User: The target is a LuxR-family regulatory protein from Actinomycetes, possibly just one domain of it: MLTTRELRIAELAARGLSNQEIGERLGLPSRTVGACLYRIFSRLGVTARAQLGEALKEHVAPAPAACVV

The starting binder is an antibody Fv, numbered sequentially along each chain: VH: EVQLVQSGGGLVKPGGSLRLSCAASGITVSDNIMSWVRQAPGKGLEWVSVILQNGNTDYADSVKGRFTISRDNSKNTLYLQMNSLRAEDTAVYYCARIDTGYSDSATLGYWGQGTLVTVSS VL: DIQMTQSPSSLSASVGDRVTITCRASQSVEYNLNWYQQKPGKAPKLLIYAADRLQSGVPSRFSGSGSETEFTLTISSLHPDDFATYYCQQTYGGIPGTFGQGTKVEIK

Folding the sequences together gives this model.
Amino acid sequence: MLTTRELRIAELAARGLSNQEIGERLGLPSRTVGACLYRIFSRLGVTARAQLGEALKEHVAPAPAACVV
Amino acid sequence: EVQLVQSGGGLVKPGGSLRLSCAASGITVSDNIMSWVRQAPGKGLEWVSVILQNGNTDYADSVKGRFTISRDNSKNTLYLQMNSLRAEDTAVYYCARIDTGYSDSATLGYWGQGTLVTVSS
Amino acid sequence: DIQMTQSPSSLSASVGDRVTITCRASQSVEYNLNWYQQKPGKAPKLLIYAADRLQSGVPSRFSGSGSETEFTLTISSLHPDDFATYYCQQTYGGIPGTFGQGTKVEIK
Repeated sequence: MLTTRELRIAELAARGLSNQEIGERLGLPSRTVGACLYRIFSRLGVTARAQLGEALKEHVAPAPAACVV
Repeated sequence: EVQLVQSGGGLVKPGGSLRLSCAASGITVSDNIMSWVRQAPGKGLEWVSVILQNGNTDYADSVKGRFTISRDNSKNTLYLQMNSLRAEDTAVYYCARIDTGYSDSATLGYWGQGTLVTVSS
Repeated sequence: DIQMTQSPSSLSASVGDRVTITCRASQSVEYNLNWYQQKPGKAPKLLIYAADRLQSGVPSRFSGSGSETEFTLTISSLHPDDFATYYCQQTYGGIPGTFGQGTKVEIK
């Protein structure tokens, strides 16, 4: 299960944003975004950024946890 | 101490099959991202396959449909089943763990000793 | 696929020389670039990760630099133990990532 921050990072990466672009949007260092993406890969069971979009369609976060900032 | 001890290599004819083994100690194979990387004689490194903690797998295009990565958790062992072997599959095959811990990179920090596979008529 | 190209393919150098090896990516990999050392008959050994981070236990004469599409591994003063083949690897697009073709460092 992804945290709220991890879900947001994954969604932006699935749209094709770079780690730097994601970091600029979320107020995070680009290296922090990169580290999060490797954890996201493991949690979603994917091996590549190109797989994130399809994997997120199958990921259903618990509604209350997903709505918390 | 993490150790990856490989076995199962050898000489095989084109079209044949071979299964490589990688016995782990110091880590649990199913708790880690495990991979196979190969190196043809005198050539560079080429990743072959990966298996994630949840069991999902991926393969290099050159081996898709012919090679299968798997693991046996009771034996703490990683396998590579190689079918329909071709001369270009001749290489030293390494098993390795992909480390994604707290670092901002994914790395191959632990490697087996390598196993030679020769595909020759 | 992100292709990684190293230059030179090989070089000859003497103990004490400064050595620079370049790795170029076909598209930006930001900082997700590792360097490995491999000696004949041995498995590769991780030297540098995330472009410029030194792996634990690796001598400080090794350093990495660069970002996006161009990266450099530098050995400030070659030791006899450093004659080996060096590989870069990107991990930006996925895991495991793709490797460069290698750079062989030989004794002059």

How does it sit on the target?

Reply: These structures and binding effects, however plausible, are computed rather than measured. Heavy-chain CDR-H2 lies against the target's G45–T47 loop. Light-chain I95 in CDR-L3 also meets target T47, and joins CDR-H3 in packing against target Y38, which sits on a helix. CDR-L1 reaches target N19, Q20 and S30, while heavy-chain D104 and light-chain D52 form salt bridges with target R31.

User: Does heavy-chain D58->E hurt or help binding?

Reply: Neither, by prediction. In CDR-H2, D58 packs against target T47 and hydrogen-bonds to it. The longer glutamate keeps the packing but bonds to target Q51 instead, apparently an even trade. The starting design remains the parent sequence, on which the next step builds.

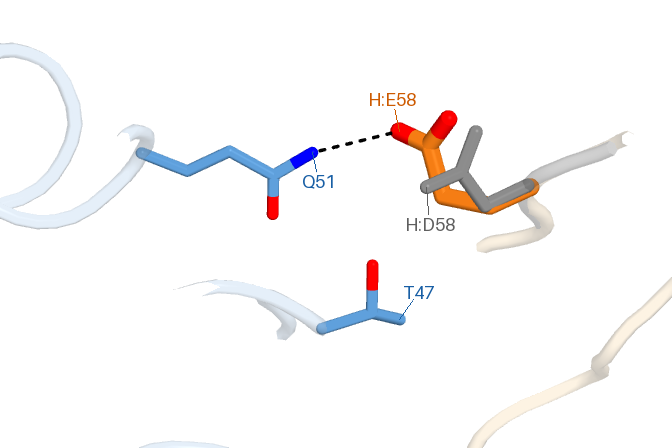
Heavy-chain D58->E beside target T47 and Q51, with the old side chain gray, the new one orange and target residues blue. The close-ups each come from a single predicted structure, whose polar contacts are dashed; some don't hold up in repeat predictions, and the text doesn't count them.

User: With light-chain Y31->R/G93->T, is binding tightened or loosened?

Reply: Tightened, by the look of the prediction. In CDR-L1, Y31 lies against target S30 and R31 and bonds to their backbone, whereas the arginine finds no lasting partner. In CDR-L3, T93 keeps glycine's backbone hydrogen bond with target R49. Both salt bridges to target R31 disappear, so the contacts don't explain the gain, and this step cannot divide the credit. Both replacements enter the parent sequence.

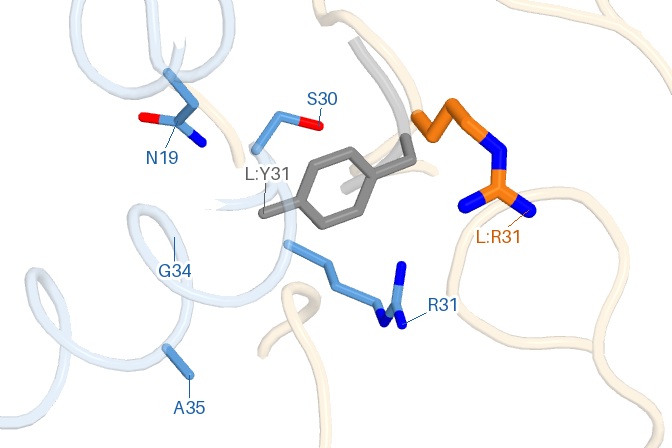
Light-chain Y31->R with target N19, S30, R31, G34 and A35.

User: Does the heavy-chain Q53->W/D58->P variant retain less affinity than the parent sequence?

Reply: Yes, it is predicted to retain far less. In the parent sequence, Q53 hydrogen-bonds to target S42, and D58 to target T47 and Q51. The variant cannot be placed reliably, so its contacts are unknown. Tryptophan's bulk or proline's backbone constraint might disrupt CDR-H2, but neither can be singled out. The pair is dropped.

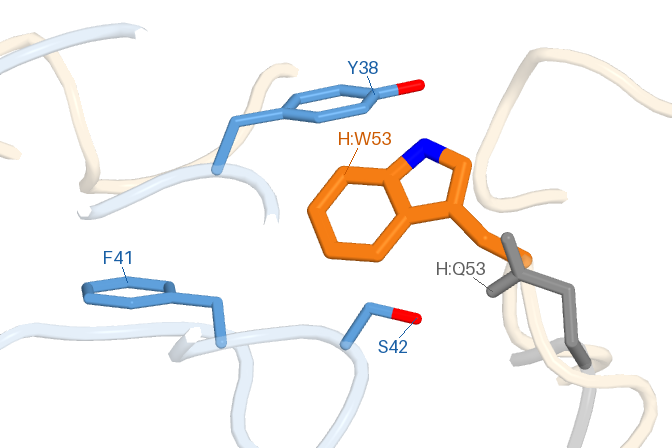
Heavy-chain Q53->W with target Y38, F41 and S42.

User: Would you rate light-chain N32->Q positive, negative or null for affinity?

Reply: Positive, most likely, according to the modelling. In the parent sequence this CDR-L1 asparagine only grazes target N19 and Y38, while glutamine hydrogen-bonds to both. One extra methylene seems to bring the same amide group within reach of both partners. Q32 is carried forward.

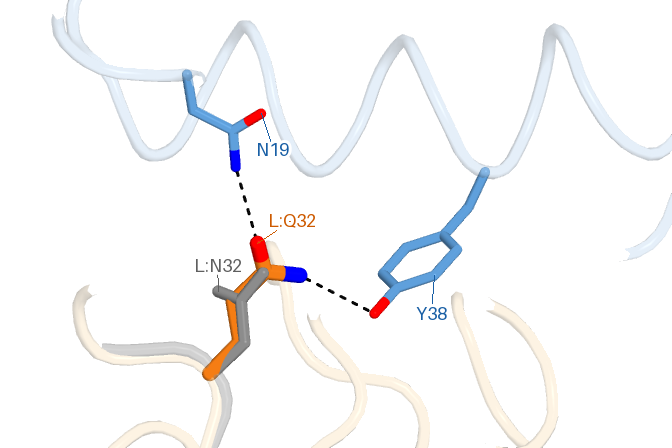
Light-chain N32->Q with target N19 and Y38.

User: Could light-chain R31->Y weaken the interaction?

Reply: Unlikely; the predicted strength stays similar. Restoring tyrosine removes a positive charge near target R31, packs against target S30 and R31, and bonds to the S30 backbone. Meanwhile light-chain E30 loses a hydrogen bond to target S18, which may offset those gains. The parent sequence keeps arginine.

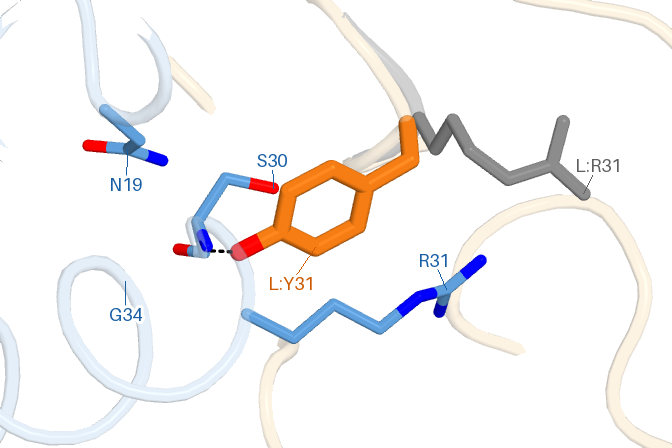
Light-chain R31->Y with target N19, S30, R31 and G34.

User: Is heavy-chain S105->A a help or a hindrance to binding?

Reply: A help, by prediction. Serine and alanine at this CDR-H3 position both just brush target Y38, so the contacts offer no explanation. Removing a hydroxyl that has no target partner may lower the cost of shedding water, or may settle the loop. A105 joins the parent sequence.

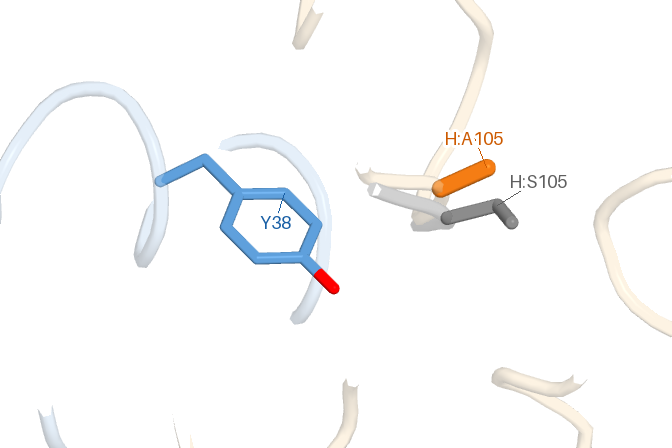
Heavy-chain S105->A beside target Y38.

User: In this background, does light-chain R31->Y tighten or loosen binding?

Reply: It loosens it, the prediction suggests. The arginine now packs against target R31 despite their matching charges. Tyrosine again lies against target S30 and R31 and bonds to the S30 backbone, so the contacts don't account for the decline. Since the same replacement is neutral before heavy-chain A105 arrives, its effect seems to depend on context. Arginine stays.

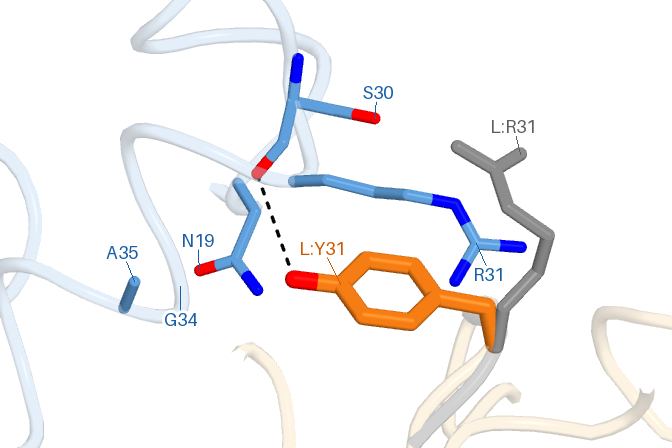
Light-chain R31->Y with target N19, S30, R31, G34 and A35.

User: Does light-chain R53->N leave less affinity than the parent sequence has?

Reply: Yes, less is expected. This CDR-L2 arginine also rests against target R31, and the shorter asparagine makes no persistent contact. Heavy-chain A106 gains a backbone hydrogen bond to target Y38, but light-chain I95 loses its packing against target T47. Removing an apparent charge clash brings no net benefit, perhaps because the binder shifts. R53 is kept.

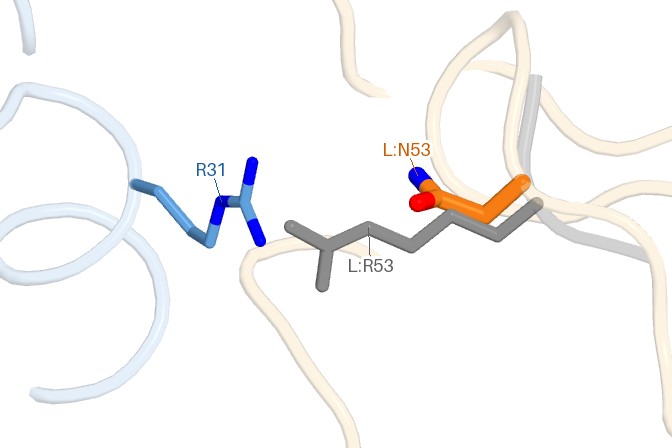
Light-chain R53->N beside target R31.

User: Is light-chain I95->R positive, negative or null for affinity?

Reply: Strongly negative, by prediction. I95 nestles against target Y38, F41 and T47, and its backbone bonds to that of T47. With arginine, no dependable binding arrangement emerges. A long, charged side chain probably suits this largely nonpolar spot poorly, and the parent sequence is unchanged.

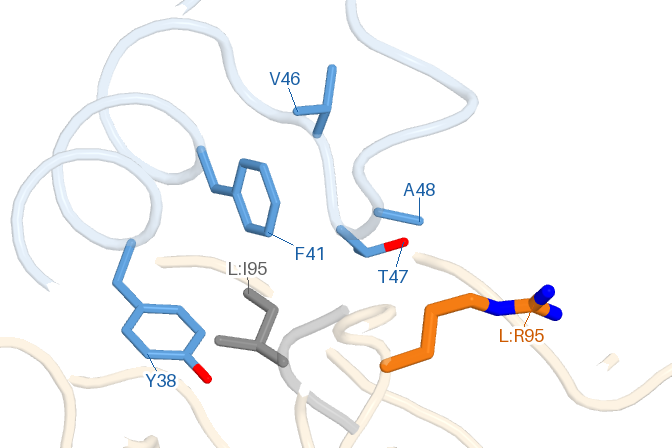
Light-chain I95->R, laid onto the parent sequence's pose, with target Y38, F41, V46, T47 and A48.

User: Could light-chain I95->D weaken the interaction?

Reply: Yes, it is predicted to weaken it greatly, and again the binder's placement is uncertain. Aspartate is short and negative, so neither arginine's length nor the sign of its charge explains both results. The likelier shared cause is replacing hydrophobic packing against target Y38 and F41 with a charge that is costly to bury. Isoleucine stays.

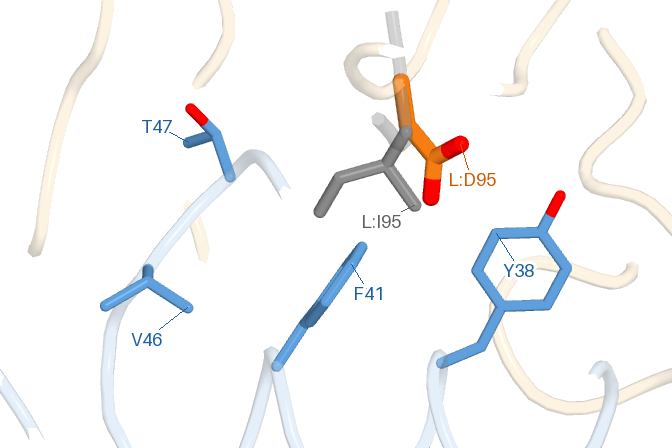
Light-chain I95->D, laid onto the parent sequence's pose, with target Y38, F41, V46 and T47.

User: Does heavy-chain S103->H hurt or help binding?

Reply: Neither, as modelled. This CDR-H3 serine only skims target R31 and A35, while histidine packs against that arginine and hydrogen-bonds to it. However, light-chain R53 stops packing there, and light-chain R31 is no longer close to its charge. Contacts around target R31 seem to be exchanged rather than added, and the replacement is not adopted.

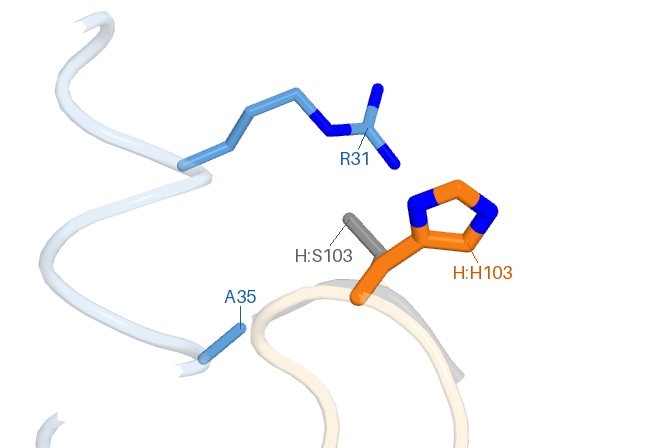
Heavy-chain S103->H with target R31 and A35.

User: With light-chain A50->E, is binding tightened or loosened?

Reply: Greatly loosened, going by the prediction. The backbone of A50, in CDR-L2, hydrogen-bonds to target R31. Glutamate might seem a natural partner for arginine, but it forms no salt bridge and loses that bond. Light-chain I95 also comes away from target T47, although heavy-chain A106 gains a backbone bond to target Y38. There may be room only for a small side chain, and alanine remains.

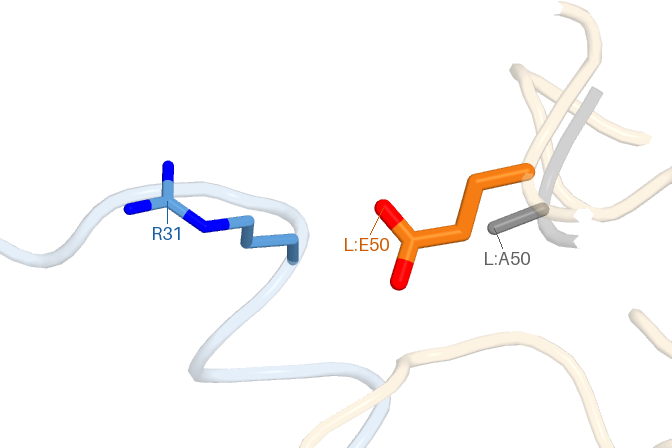
Light-chain A50->E beside target R31.

User: Does the light-chain R53->K variant retain less affinity than the parent sequence?

Reply: No, its computed affinity is about the same. Lysine keeps a positive charge near target R31 but loses arginine's packing, so that packing alone cannot explain the decline with asparagine. A long, basic side chain seems to suit the position, for reasons the contacts leave unclear. The parent sequence keeps R53.

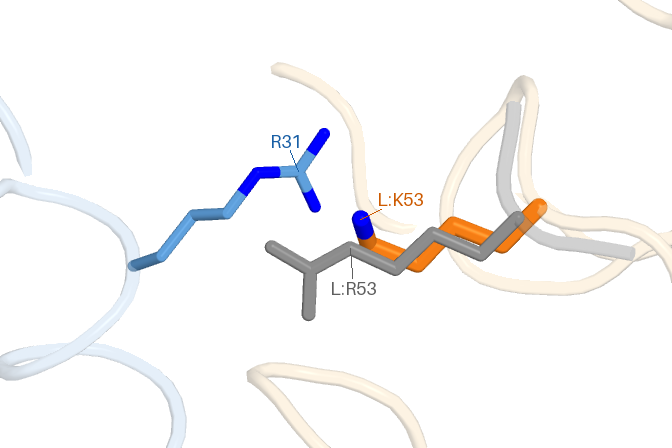
Light-chain R53->K beside target R31.

User: How does heavy-chain D58->Y rate for affinity: positive, negative or null?

Reply: Negative, most likely, in the modelling. Tyrosine packs against target V46 and T47 and bonds to the G45 backbone, and light-chain Y92 gains a backbone bond to target R49. But aspartate's hydrogen bonds to target T47 and Q51 go, as does heavy-chain V50's packing against T47. Since glutamate is tolerated, a carboxylate probably serves this polar spot better than a bulky ring. D58 stays.

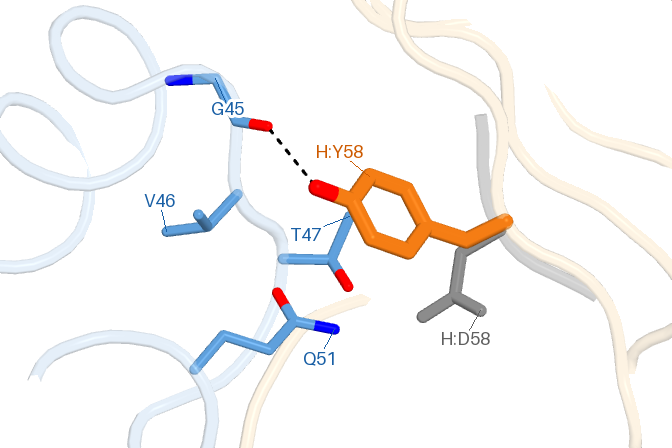
Heavy-chain D58->Y with target G45, V46, T47 and Q51.

User: Could heavy-chain S103->T/A105->S weaken the interaction?

Reply: Yes, weaker binding is predicted. Position 103 goes from grazing target R31 and A35 to grazing A35 and Y38, while position 105 still only brushes Y38. Light-chain I95 loses its packing against target T47. The result fits the earlier preference for A105, though threonine may share the blame. Neither replacement is kept.

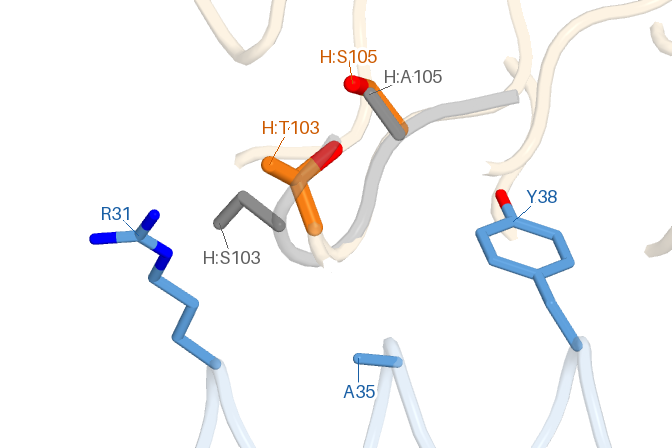
Heavy-chain S103->T/A105->S with target R31, A35 and Y38.

User: Does light-chain T93->G help binding or hurt it?

Reply: It hurts badly, by prediction. Both residues make the same backbone bond with target R49, and heavy-chain A106 even gains one to target Y38, so the contacts don't reveal the cause. Glycine is very flexible, and branched threonine may hold CDR-L3 in its binding shape. This step isolates T93 as valuable in the current parent sequence, where it remains.

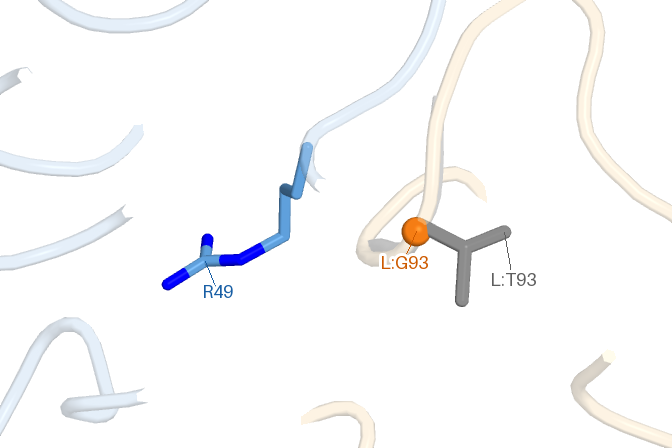
Light-chain T93->G beside target R49.

User: With heavy-chain N56->D/light-chain I95->L, is binding tighter or looser?

Reply: Much looser, the modelling suggests. In CDR-H2, aspartate still touches target G45 but loses asparagine's bond to its backbone, perhaps because it cannot donate a hydrogen bond. Leucine keeps the packing against target Y38 and F41 and the backbone bond with T47, but no longer packs against T47. Heavy-chain L52 and D104 lose contact with target V46 and G34 respectively, and new hydrogen bonds to target S42, Y38 and R49 apparently don't compensate. Either replacement could be responsible, and both are dropped.

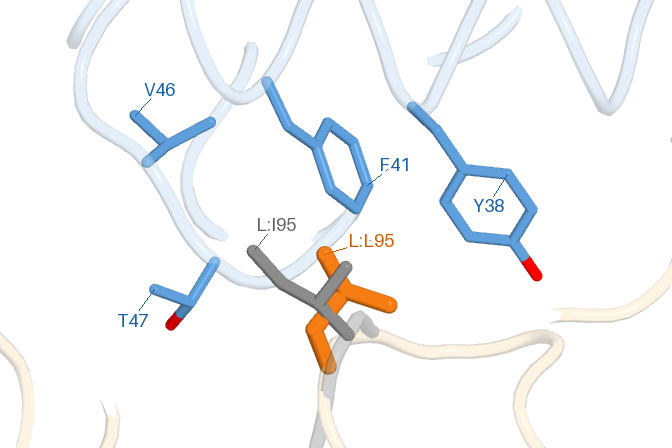
Light-chain I95->L with target Y38, F41, V46 and T47.

User: Does light-chain D52->E/Y92->L retain less affinity than the parent sequence?

Reply: Yes, far less is expected. E52 preserves the salt bridge with target R31. L92 still packs against target R49, but bonds to it through the backbone instead of tyrosine's side chain. Light-chain E30 also loses its bond to target S18, and light-chain R53 and I95 lose packing against target R31 and T47 respectively. These modest replacements may shift the light chain, though their effects cannot be separated. Neither is carried forward.

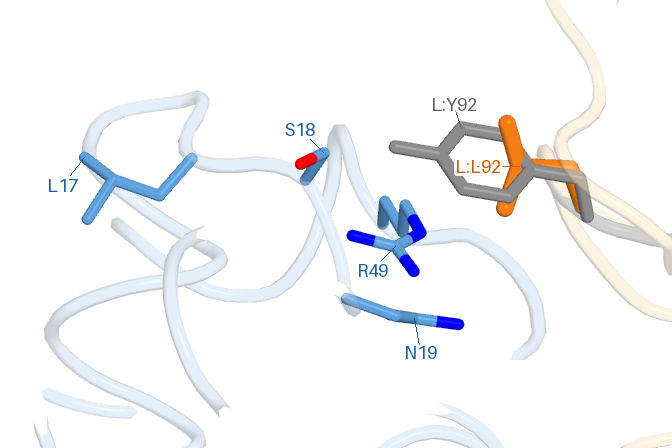
Light-chain Y92->L with target L17, S18, N19 and R49.

User: Which design comes out best overall?

Reply: It carries heavy-chain S105->A and light-chain Y31->R/N32->Q/G93->T. It is predicted to bind far better than the starting design, with a confidently modelled interface.

Its sequence is: VH: EVQLVQSGGGLVKPGGSLRLSCAASGITVSDNIMSWVRQAPGKGLEWVSVILQNGNTDYADSVKGRFTISRDNSKNTLYLQMNSLRAEDTAVYYCARIDTGYSDAATLGYWGQGTLVTVSS VL: DIQMTQSPSSLSASVGDRVTITCRASQSVERQLNWYQQKPGKAPKLLIYAADRLQSGVPSRFSGSGSETEFTLTISSLHPDDFATYYCQQTYTGIPGTFGQGTKVEIK

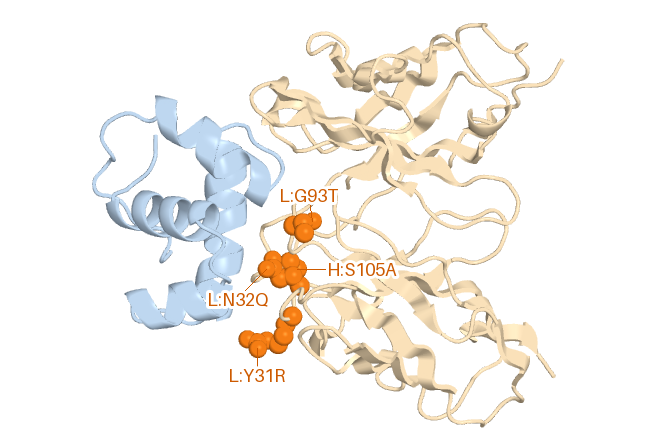
The whole final complex, with the target pale blue, the binder pale orange and side chains that differ from the start shown as orange spheres.

User: What does this target want from a binder?

Reply: The predictions favor hydrophobic light-chain I95 against target Y38, F41 and T47, and light-chain Q32, an amide long enough to join target N19 and Y38. They also favor threonine over glycine at light-chain 93 and alanine over serine at heavy-chain 105, although neither adds a target contact.

Along the target's G45–T47 loop, heavy-chain V50 and L52 supply packing and N56 a hydrogen bond, with an acidic residue preferred at heavy-chain 58. Light-chain E30 bonds to target S18–Q20, and light-chain Y92 to target R49. Around target R31, the best design has salt bridges from heavy-chain D104 and light-chain D52, yet the predictions also favor small light-chain A50, arginine at light-chain 31 and a long, basic residue at light-chain 53.

The predictions argue against either charge at light-chain 95, glutamate at light-chain 50 and tyrosine at heavy-chain 58, and against assuming that an extra contact or one less like-charge pair will improve predicted binding.